# Substitutions in a nanobody directed at Halogranum thioredoxin

A tryptophan stands immediately before the paired cysteines of thioredoxin, a small redox protein, and its broad indole ring marks the site examined here. The target is the thioredoxin of Halogranum, and the binder is a 120-residue nanobody. All structures and binding effects described below are computed, and none has been measured.

Target sequence: MTVRLKDFYADWCGPCKTQDPILEELEADYPDVSFEKVDVDDEQEIANQYQVRSLPTLIVENDDGVVDRFVGVTQREDIESALKQAGA

Starting nanobody: EVQLVESGGGLVQAGGSLRLSCAASGFPDGKLYDYWYRQAPGKEREWVAAITDKDLTVYADSVKGRFTISRDNSKNTVYLQMNSLKPEDTAVYYCNVNDFIGPLAQKEYWGQGTQVTVSS

A model of the two together, with the target as the first chain:
Amino acid sequence: MTVRLKDFYADWCGPCKTQDPILEELEADYPDVSFEKVDVDDEQEIANQYQVRSLPTLIVENDDGVVDRFVGVTQREDIESALKQAGA
Amino acid sequence: EVQLVESGGGLVQAGGSLRLSCAASGFPDGKLYDYWYRQAPGKEREWVAAITDKDLTVYADSVKGRFTISRDNSKNTVYLQMNSLKPEDTAVYYCNVNDFIGPLAQKEYWGQGTQVTVSS
Repeated sequence: MTVRLKDFYADWCGPCKTQDPILEELEADYPDVSFEKVDVDDEQEIANQYQVRSLPTLIVENDDGVVDRFVGVTQREDIESALKQAGA
Repeated sequence: EVQLVESGGGLVQAGGSLRLSCAASGFPDGKLYDYWYRQAPGKEREWVAAITDKDLTVYADSVKGRFTISRDNSKNTVYLQMNSLKPEDTAVYYCNVNDFIGPLAQKEYWGQGTQVTVSS
């Protein structure tokens, strides 16, 4: 299972900056998970594909599809649970 | 017209409690993912608390264990319960939301703020 976390963000999004250090800690602890940052101002088509409306939005997915979705600043423990559910 | 209105601020002695409200109007879909911020005189605005679409909560270290964020979707209102208040909690408190894909022209919305003053 390839586990991916998509972090939808924008430079104008203050809460996204609050989310960043939480994701950096997780990335260090989960080297087999692909952490992908998606700038919604540059990647509007991808944001539309995932129906992202508000920021930050975190999407955890694997080869079977989307496993979990969080809208808003999300603490490590909740993200980590979704990563493990996806196979991490 | 989209509006966020904070209320519930005031003057309180250290150790006391206040409950702030952020009432939202003009958001036709009613799905708000709110953030509370505060700004003390001479300081930059700082994040305080957040609530996700799944009612999951997260807090800044300076308020963890003392503040509780919650939501009442039937009233389009988010609350910040502030307990064990300290003088360093003195600030203007703002709520914030964003909705960059909706029919509204503005992507990020701030309320006008509510003053909280904690005396020793």

Residues are numbered sequentially along each chain, not by an antibody scheme. In the starting model, the binder's CDR3 lies against the target's W12 and its V52–L55 loop. CDR2 meets the target strand D68–V71, and CDR1 lies between them. The binder's framework residues Y37 and W47 rest on the target's helical P15 and T18, respectively.

Each round applies substitutions to the template, the best binder so far, and compares the variant with it.

## Round 1: Y33→S/I101→L

Y33 in CDR1 leans on the target's S54 and V71, while I101 in CDR3 touches the target's R53. The variant, set against the starting design, is predicted to be a far stronger binder and becomes the template.

S33 keeps the V71 contact and hydrogen-bonds to the target's S54 through both backbone and side chain. L101 still touches R53, and the binder's L32 now reaches R53 and S54. A small hydroxyl side chain plausibly lets CDR1 settle closer to this loop, although the round cannot separate the two substitutions.

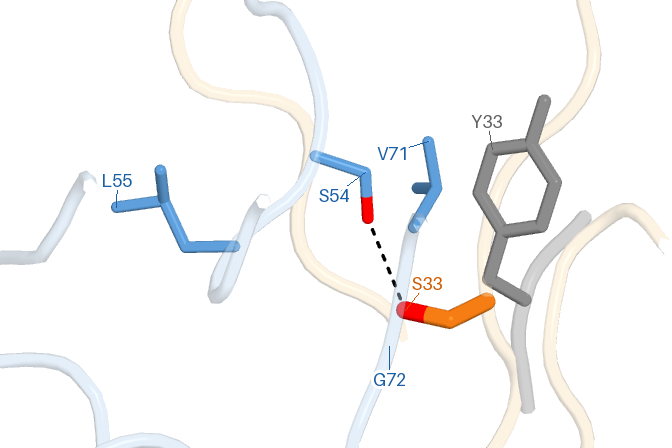
Y33→S beside target S54, L55, V71 and G72, with the old side chain gray, the new one orange and target residues blue, as in all close-ups. Dashes in these pictures mark polar contacts in a single prediction; the discussion ignores those that don't recur across predictions.

## Round 2: N96→T

N96 in CDR3 only grazes the target's P15. Here N96→T keeps predicted binding about steady, and the template is unchanged. T96 makes no persistent contact, which suggests that the original touch contributes little.

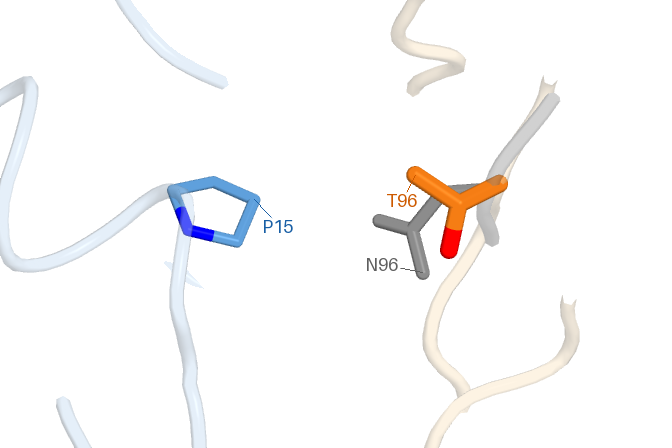
N96→T near target P15.

## Round 3: D53→M/F100→Y

D53 in CDR2 lies against the target's V71 and hydrogen-bonds to its backbone. F100 in CDR3 contacts the target's W12 and V40 and pairs backbones with R53. In the variant, the modelled association is much weaker than in the template, and both substitutions are dropped.

No reliable binding arrangement emerges. Tyrosine may bring an unsatisfied hydroxyl into a largely nonpolar pocket, but the methionine could also be responsible.

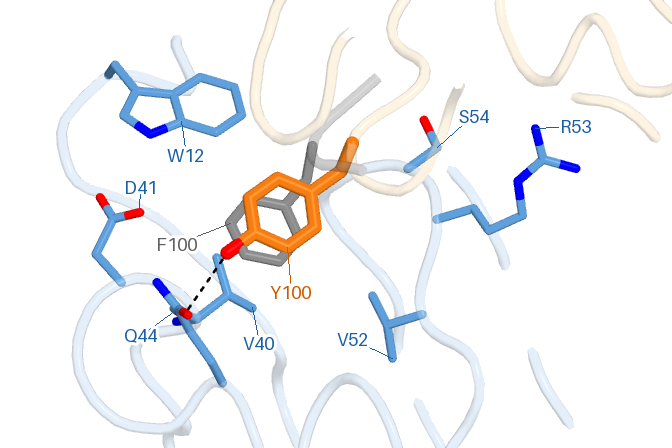
F100→Y among target W12, V40, D41, Q44 and V52–S54.

## Round 4: K54→H/F100→W

K54 in CDR2 forms a salt bridge with the target's D68 and a hydrogen bond to the R69 backbone, while the binder's F100 sits by the target's W12 and V40. The variant probably binds far less strongly and is set aside.

Its position on the target is uncertain. Histidine is shorter than lysine and mostly neutral, so loss of the salt bridge is a reasonable explanation, though the tryptophan is not tested alone.

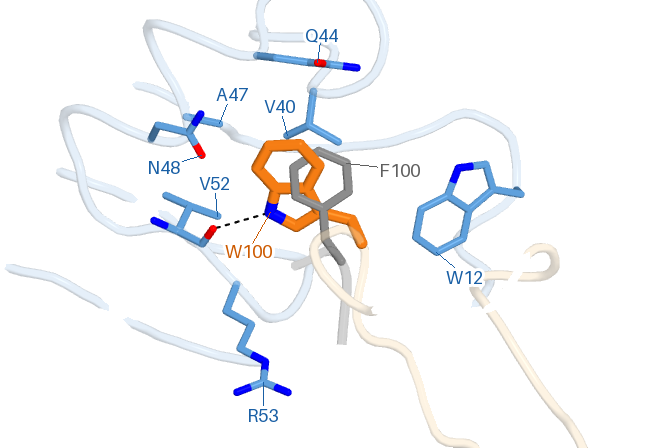
F100→W among target W12, V40, Q44, A47, N48, V52 and R53.

## Round 5: S33→W/E108→F

The binder's S33 hydrogen-bonds to the target's S54 and touches V71, and E108 in CDR3 rests against the target's W12. Carrying both substitutions, the binder is predicted to bind much worse than the template, which stays.

The model finds no dependable fit. An indole at position 33 probably crowds the space that serine occupies, and the effect of F108 remains unknown.

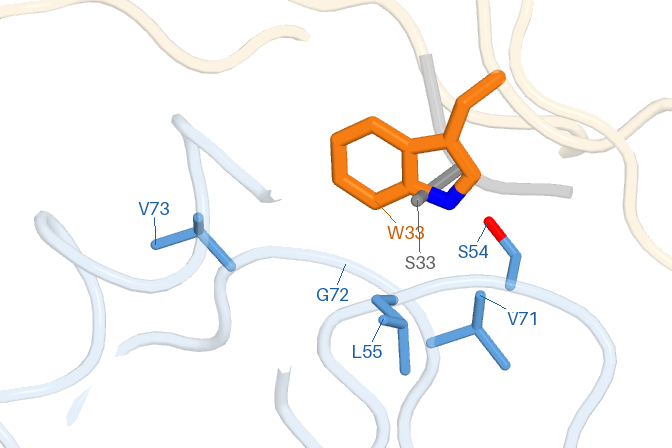
S33→W beside target S54, L55 and V71–V73.

## Round 6: D29→K

D29 in CDR1 hydrogen-bonds through its backbone to the target's R53. If the binder takes on D29→K, its predicted engagement is enhanced, and this variant becomes the template.

K29 has no lasting contact, and the binder's D53 loses a hydrogen bond to the target's V71 backbone, so the contacts do not explain the gain. Replacing a negative charge with a positive one may suit this acidic target as a whole.

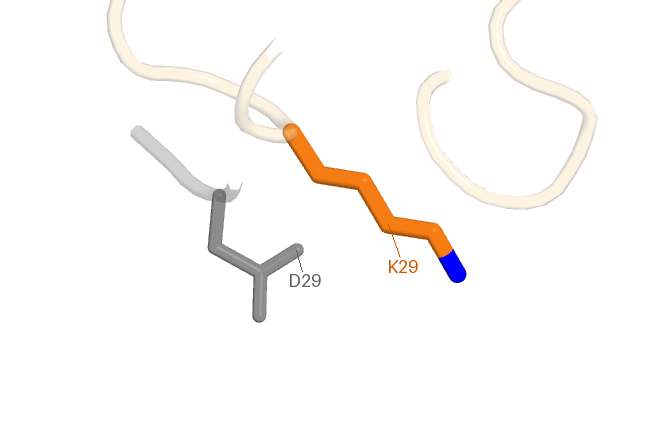
D29→K, with the old binder laid onto the new pose and no target residue close enough to be drawn.

## Round 7: L56→H/K107→V

L56 in CDR2 lies against the target's F70 and D78, and K107 in CDR3 against its W12. The variant, set against the template, is a far weaker binder in the prediction and is discarded.

H56 hydrogen-bonds to D78 but leaves F70, while V107 still touches W12. The binder's S33 also loses its hydrogen bonds to the target's S54. The new polar contact apparently cannot offset these losses, and removing the lysine's charge may add to the cost.

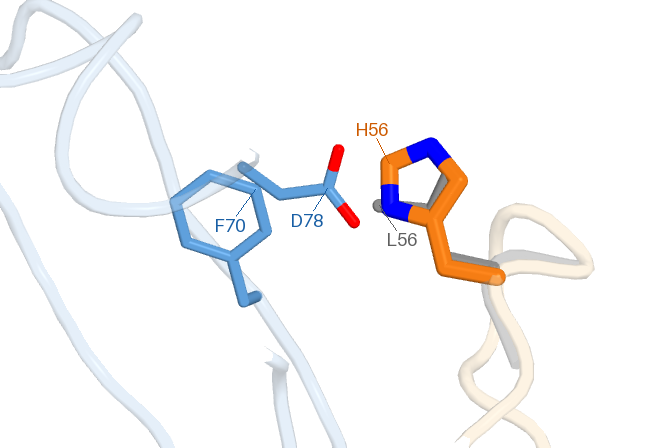
L56→H beside target F70 and D78.

## Round 8: S33→T

The binder's S33 touches the target's V71 and is hydrogen-bonded to S54. Here S33→T sharply lowers predicted binding, so serine stays.

T33 retains the backbone hydrogen bond but loses the side-chain bond and the V71 contact. The binder's L32 also leaves the target's S54, and its Y35 no longer bonds to the target's V73 backbone. A single added methyl group seems enough to unseat CDR1.

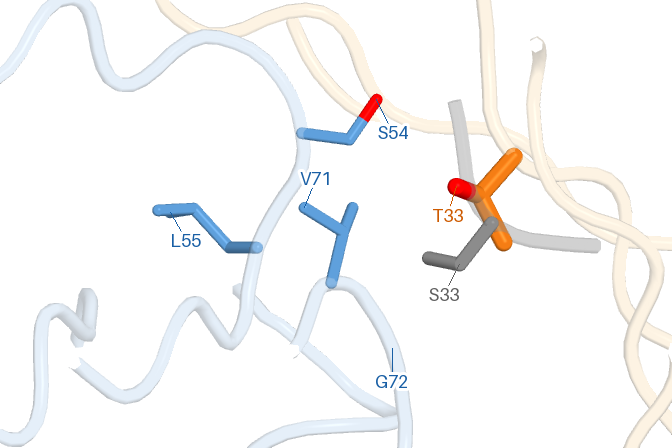
S33→T beside target S54, L55, V71 and G72.

## Round 9: L32→N/N96→M

L32 in CDR1 covers the target's R53 and S54, whereas the binder's N96 merely brushes the target's P15. In the variant, the computed association is much weaker than in the template, and neither substitution is kept.

No convincing complex is obtained. Asparagine may be a poor replacement for leucine's nonpolar surface, or methionine may be too long for position 96.

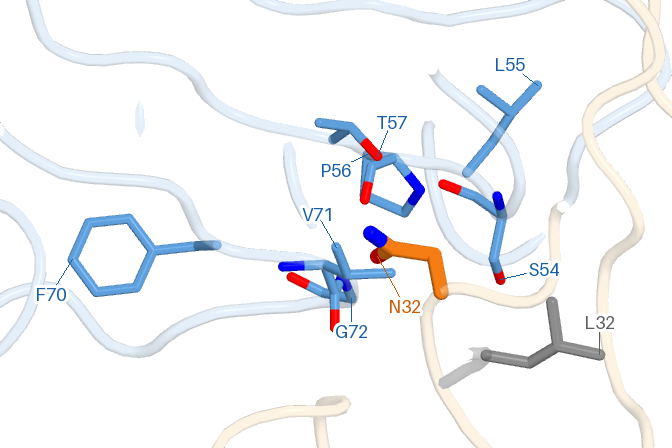
L32→N, with the variant laid onto the earlier design's pose, near target S54–T57 and F70–G72.

## Round 10: P28→A/F100→W

P28 in CDR1 touches the target's R53. In this template, the binder's F100 contacts the target's V40 and pairs backbones with R53. The variant probably binds about as strongly, and the template stands.

A28 falls out of contact, and the binder's L32 also leaves R53. W100 keeps the backbone pairing and spreads across the target's W12, V40, Q44, A47, N48, V52, R53 and L55. Gains in CDR3 may balance losses in CDR1. The pocket can evidently hold tryptophan, which points toward K54→H as the liability in round 4, although the templates differ.

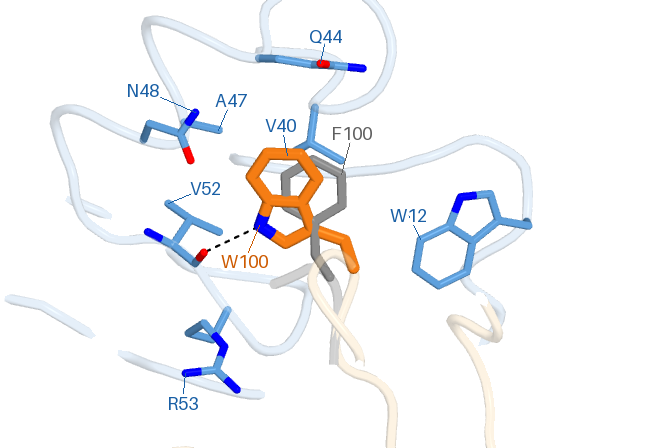
F100→W within reach of target W12, V40, Q44, A47, N48, V52 and R53.

## Round 11: N96→D/F100→M

The binder's N96 lies at the margin of the target's P15, and its F100 meets the target's V40 and R53 backbone. Carrying this pair, the binder is expected to bind far worse than the template, and the variant is dropped.

M100 reaches the target's W12, V40, V52, R53 and L55, and D96 still grazes P15. The binder's Y35 loses its bond to the target's V73 backbone, but the contacts otherwise explain little. A carboxylate at position 96 may be costly so near the interface.

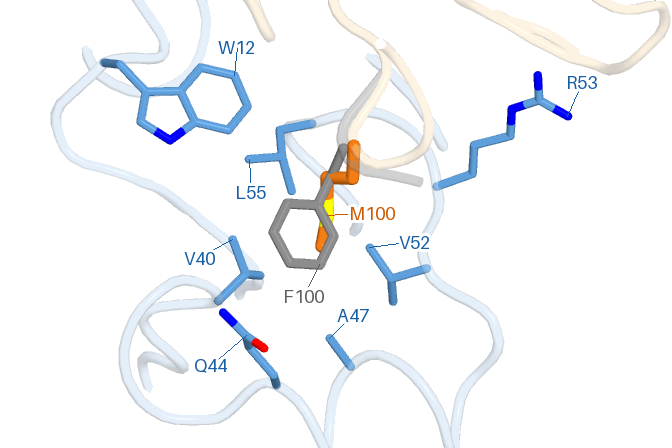
F100→M among target W12, V40, Q44, A47, V52, R53 and L55.

## Round 12: F100→H/K107→T

The binder's F100 adjoins the target's V40 and R53, and its K107 lies along the target's W12. If the binder takes on both substitutions, its engagement will likely be severely impaired, so the template is retained.

The variant cannot be placed with confidence. Both new side chains offer less nonpolar surface to the region around W12, and either could account for the decline.

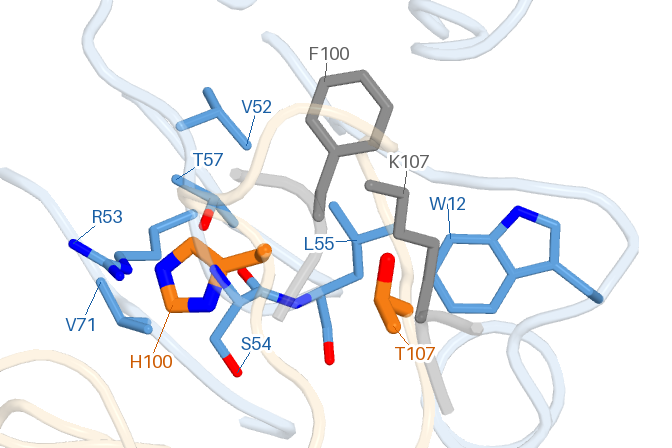
F100→H/K107→T, with the variant laid onto the earlier design's pose, near target W12, V52–L55, T57 and V71.

## Round 13: L32→K/D53→E

The binder's L32 rests on the target's R53 and S54, and its D53 touches and pairs backbones with the target's V71. The variant, set against the template, is predicted to be a much weaker binder and is not kept.

E53 preserves the V71 contacts, but K32 loses hold of the target, and the binder's S33 no longer bonds to the target's S54. Lysine may be repelled by R53, drawing CDR1 away, though a cost from glutamate is not excluded.

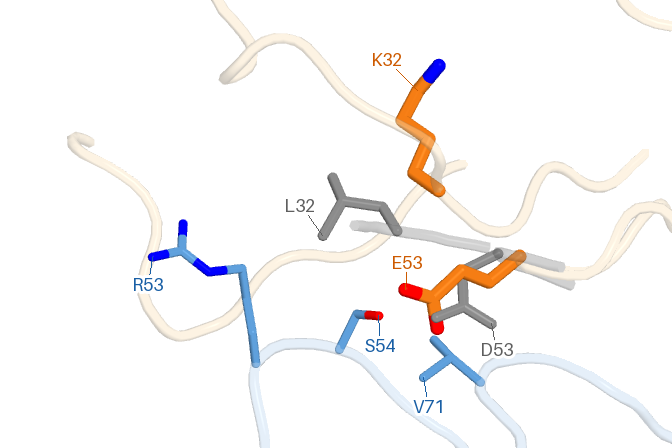
L32→K/D53→E near target R53, S54 and V71.

## Round 14: Y35→S

Y35 in CDR1 lies against the target's P15 and V73 and hydrogen-bonds to the backbones of L55 and V73. Here Y35→S greatly lowers modelled binding, and tyrosine stays.

S35 only skims P15, and the binder's P28 and L32 lose their target contacts. Serine keeps a hydroxyl but presumably lacks the reach to deliver it, as well as the ring that fills the gap.

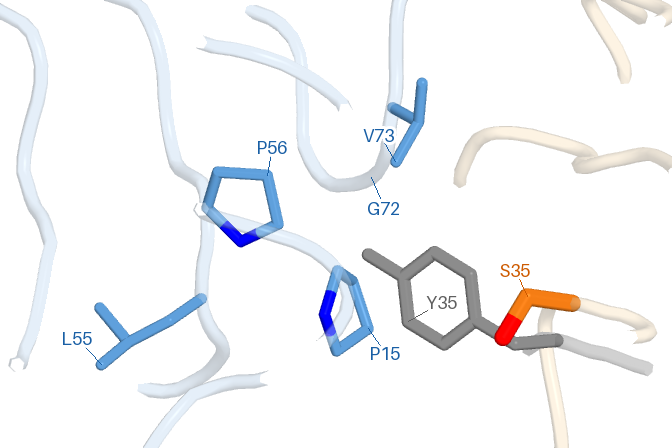
Y35→S beside target P15, L55, P56, G72 and V73.

## Round 15: F100→N

The binder's F100 has its ring against the target's V40 and its backbone bonded to R53. In the F100→N variant, the predicted association is far weaker than in the template, which is unchanged.

No trustworthy arrangement is found. This lone substitution suggests that a small polar amide cannot replace a large hydrophobic side chain here, consistent with the poor showing of the tyrosine and histidine variants.

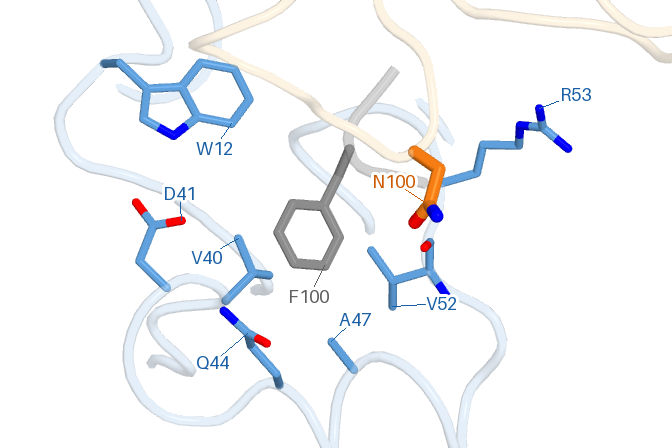
F100→N, with the variant laid onto the earlier design's pose, near target W12, V40, D41, Q44, A47, V52 and R53.

## Round 16: S33→Y

This substitution restores the starting residue where the binder's S33 bonds to the target's S54 and touches V71. The variant probably binds much less strongly and is set aside.

The model yields no settled complex. Because tyrosine returns while L101 remains, the result supports serine as a major source of the gain in round 1, probably through its small size and hydrogen bonding.

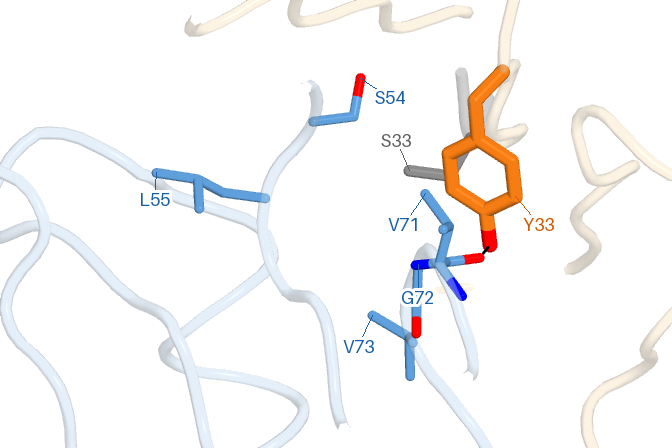
S33→Y beside target S54, L55 and V71–V73.

## Round 17: D53→L/F100→M

The binder's D53 lies against the target's V71, and its F100 against V40, with backbone bonds to V71 and R53, respectively. Carrying both substitutions, the binder is predicted to bind better than the template, and they are kept.

Both backbone bonds survive. L53 offers a nonpolar partner to V71, and the flexible M100 contacts the target's W12, V40, V52, R53 and L55. Neither can be credited alone. M100 makes the same contacts in round 11, which suggests that its companion substitution decides the difference.

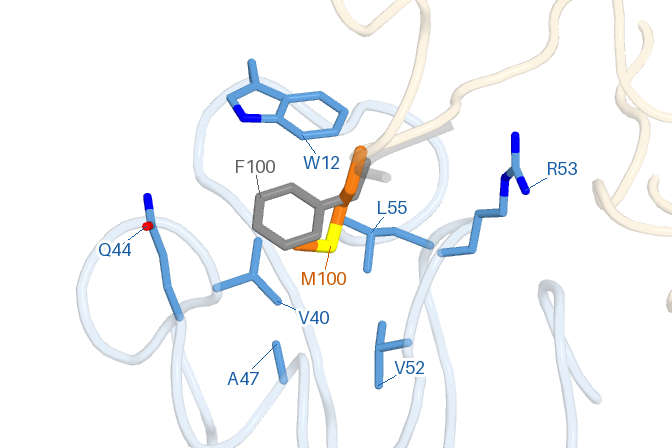
F100→M beside target W12, V40, Q44, A47, V52, R53 and L55.

## The resulting design

The best design overall carries D29→K/Y33→S/D53→L/F100→M/I101→L. It is predicted to bind far better than the starting nanobody, with a confidently modelled interface.

Final nanobody: EVQLVESGGGLVQAGGSLRLSCAASGFPKGKLSDYWYRQAPGKEREWVAAITLKDLTVYADSVKGRFTISRDNSKNTVYLQMNSLKPEDTAVYYCNVNDMLGPLAQKEYWGQGTQVTVSS

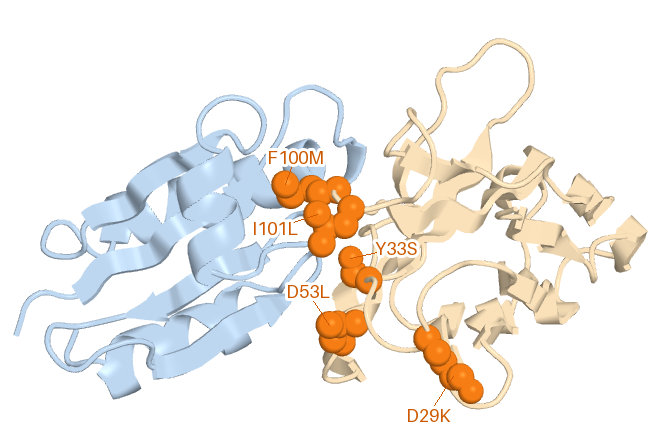
The whole final complex, with the target pale blue, the binder pale orange and side chains that differ from the start as orange spheres.

## What the target asks of a binder

The predictions favor a close fit to the target's R53–L55 loop and V71–V73 segment. The firmest evidence concerns three binder positions. Position 33 favors serine, bonded to the target's S54, and even threonine appears too large. Position 35 favors tyrosine, spanning the target's P15 and nearby backbone. Position 100 favors a large hydrophobic side chain between the target's W12, V40 and V52: methionine, phenylalanine and tryptophan each appear in a competitive design, whereas asparagine, histidine and tyrosine do not.

Paired substitutions give more tentative support to leucine at binder positions 32, 53 and 56, and to lysine at 54 and 107, facing the target's D68 and D41. Lysine is also favored over aspartate at position 29, without direct contact. The binder's N98 and D99 hold the target's loop in the final model but remain untested.

The predictions argue against bulk at position 33, a short side chain at 35 and polar groups at 100. Less certainly, they also disfavor polar residues at 32 and a negative charge at 96.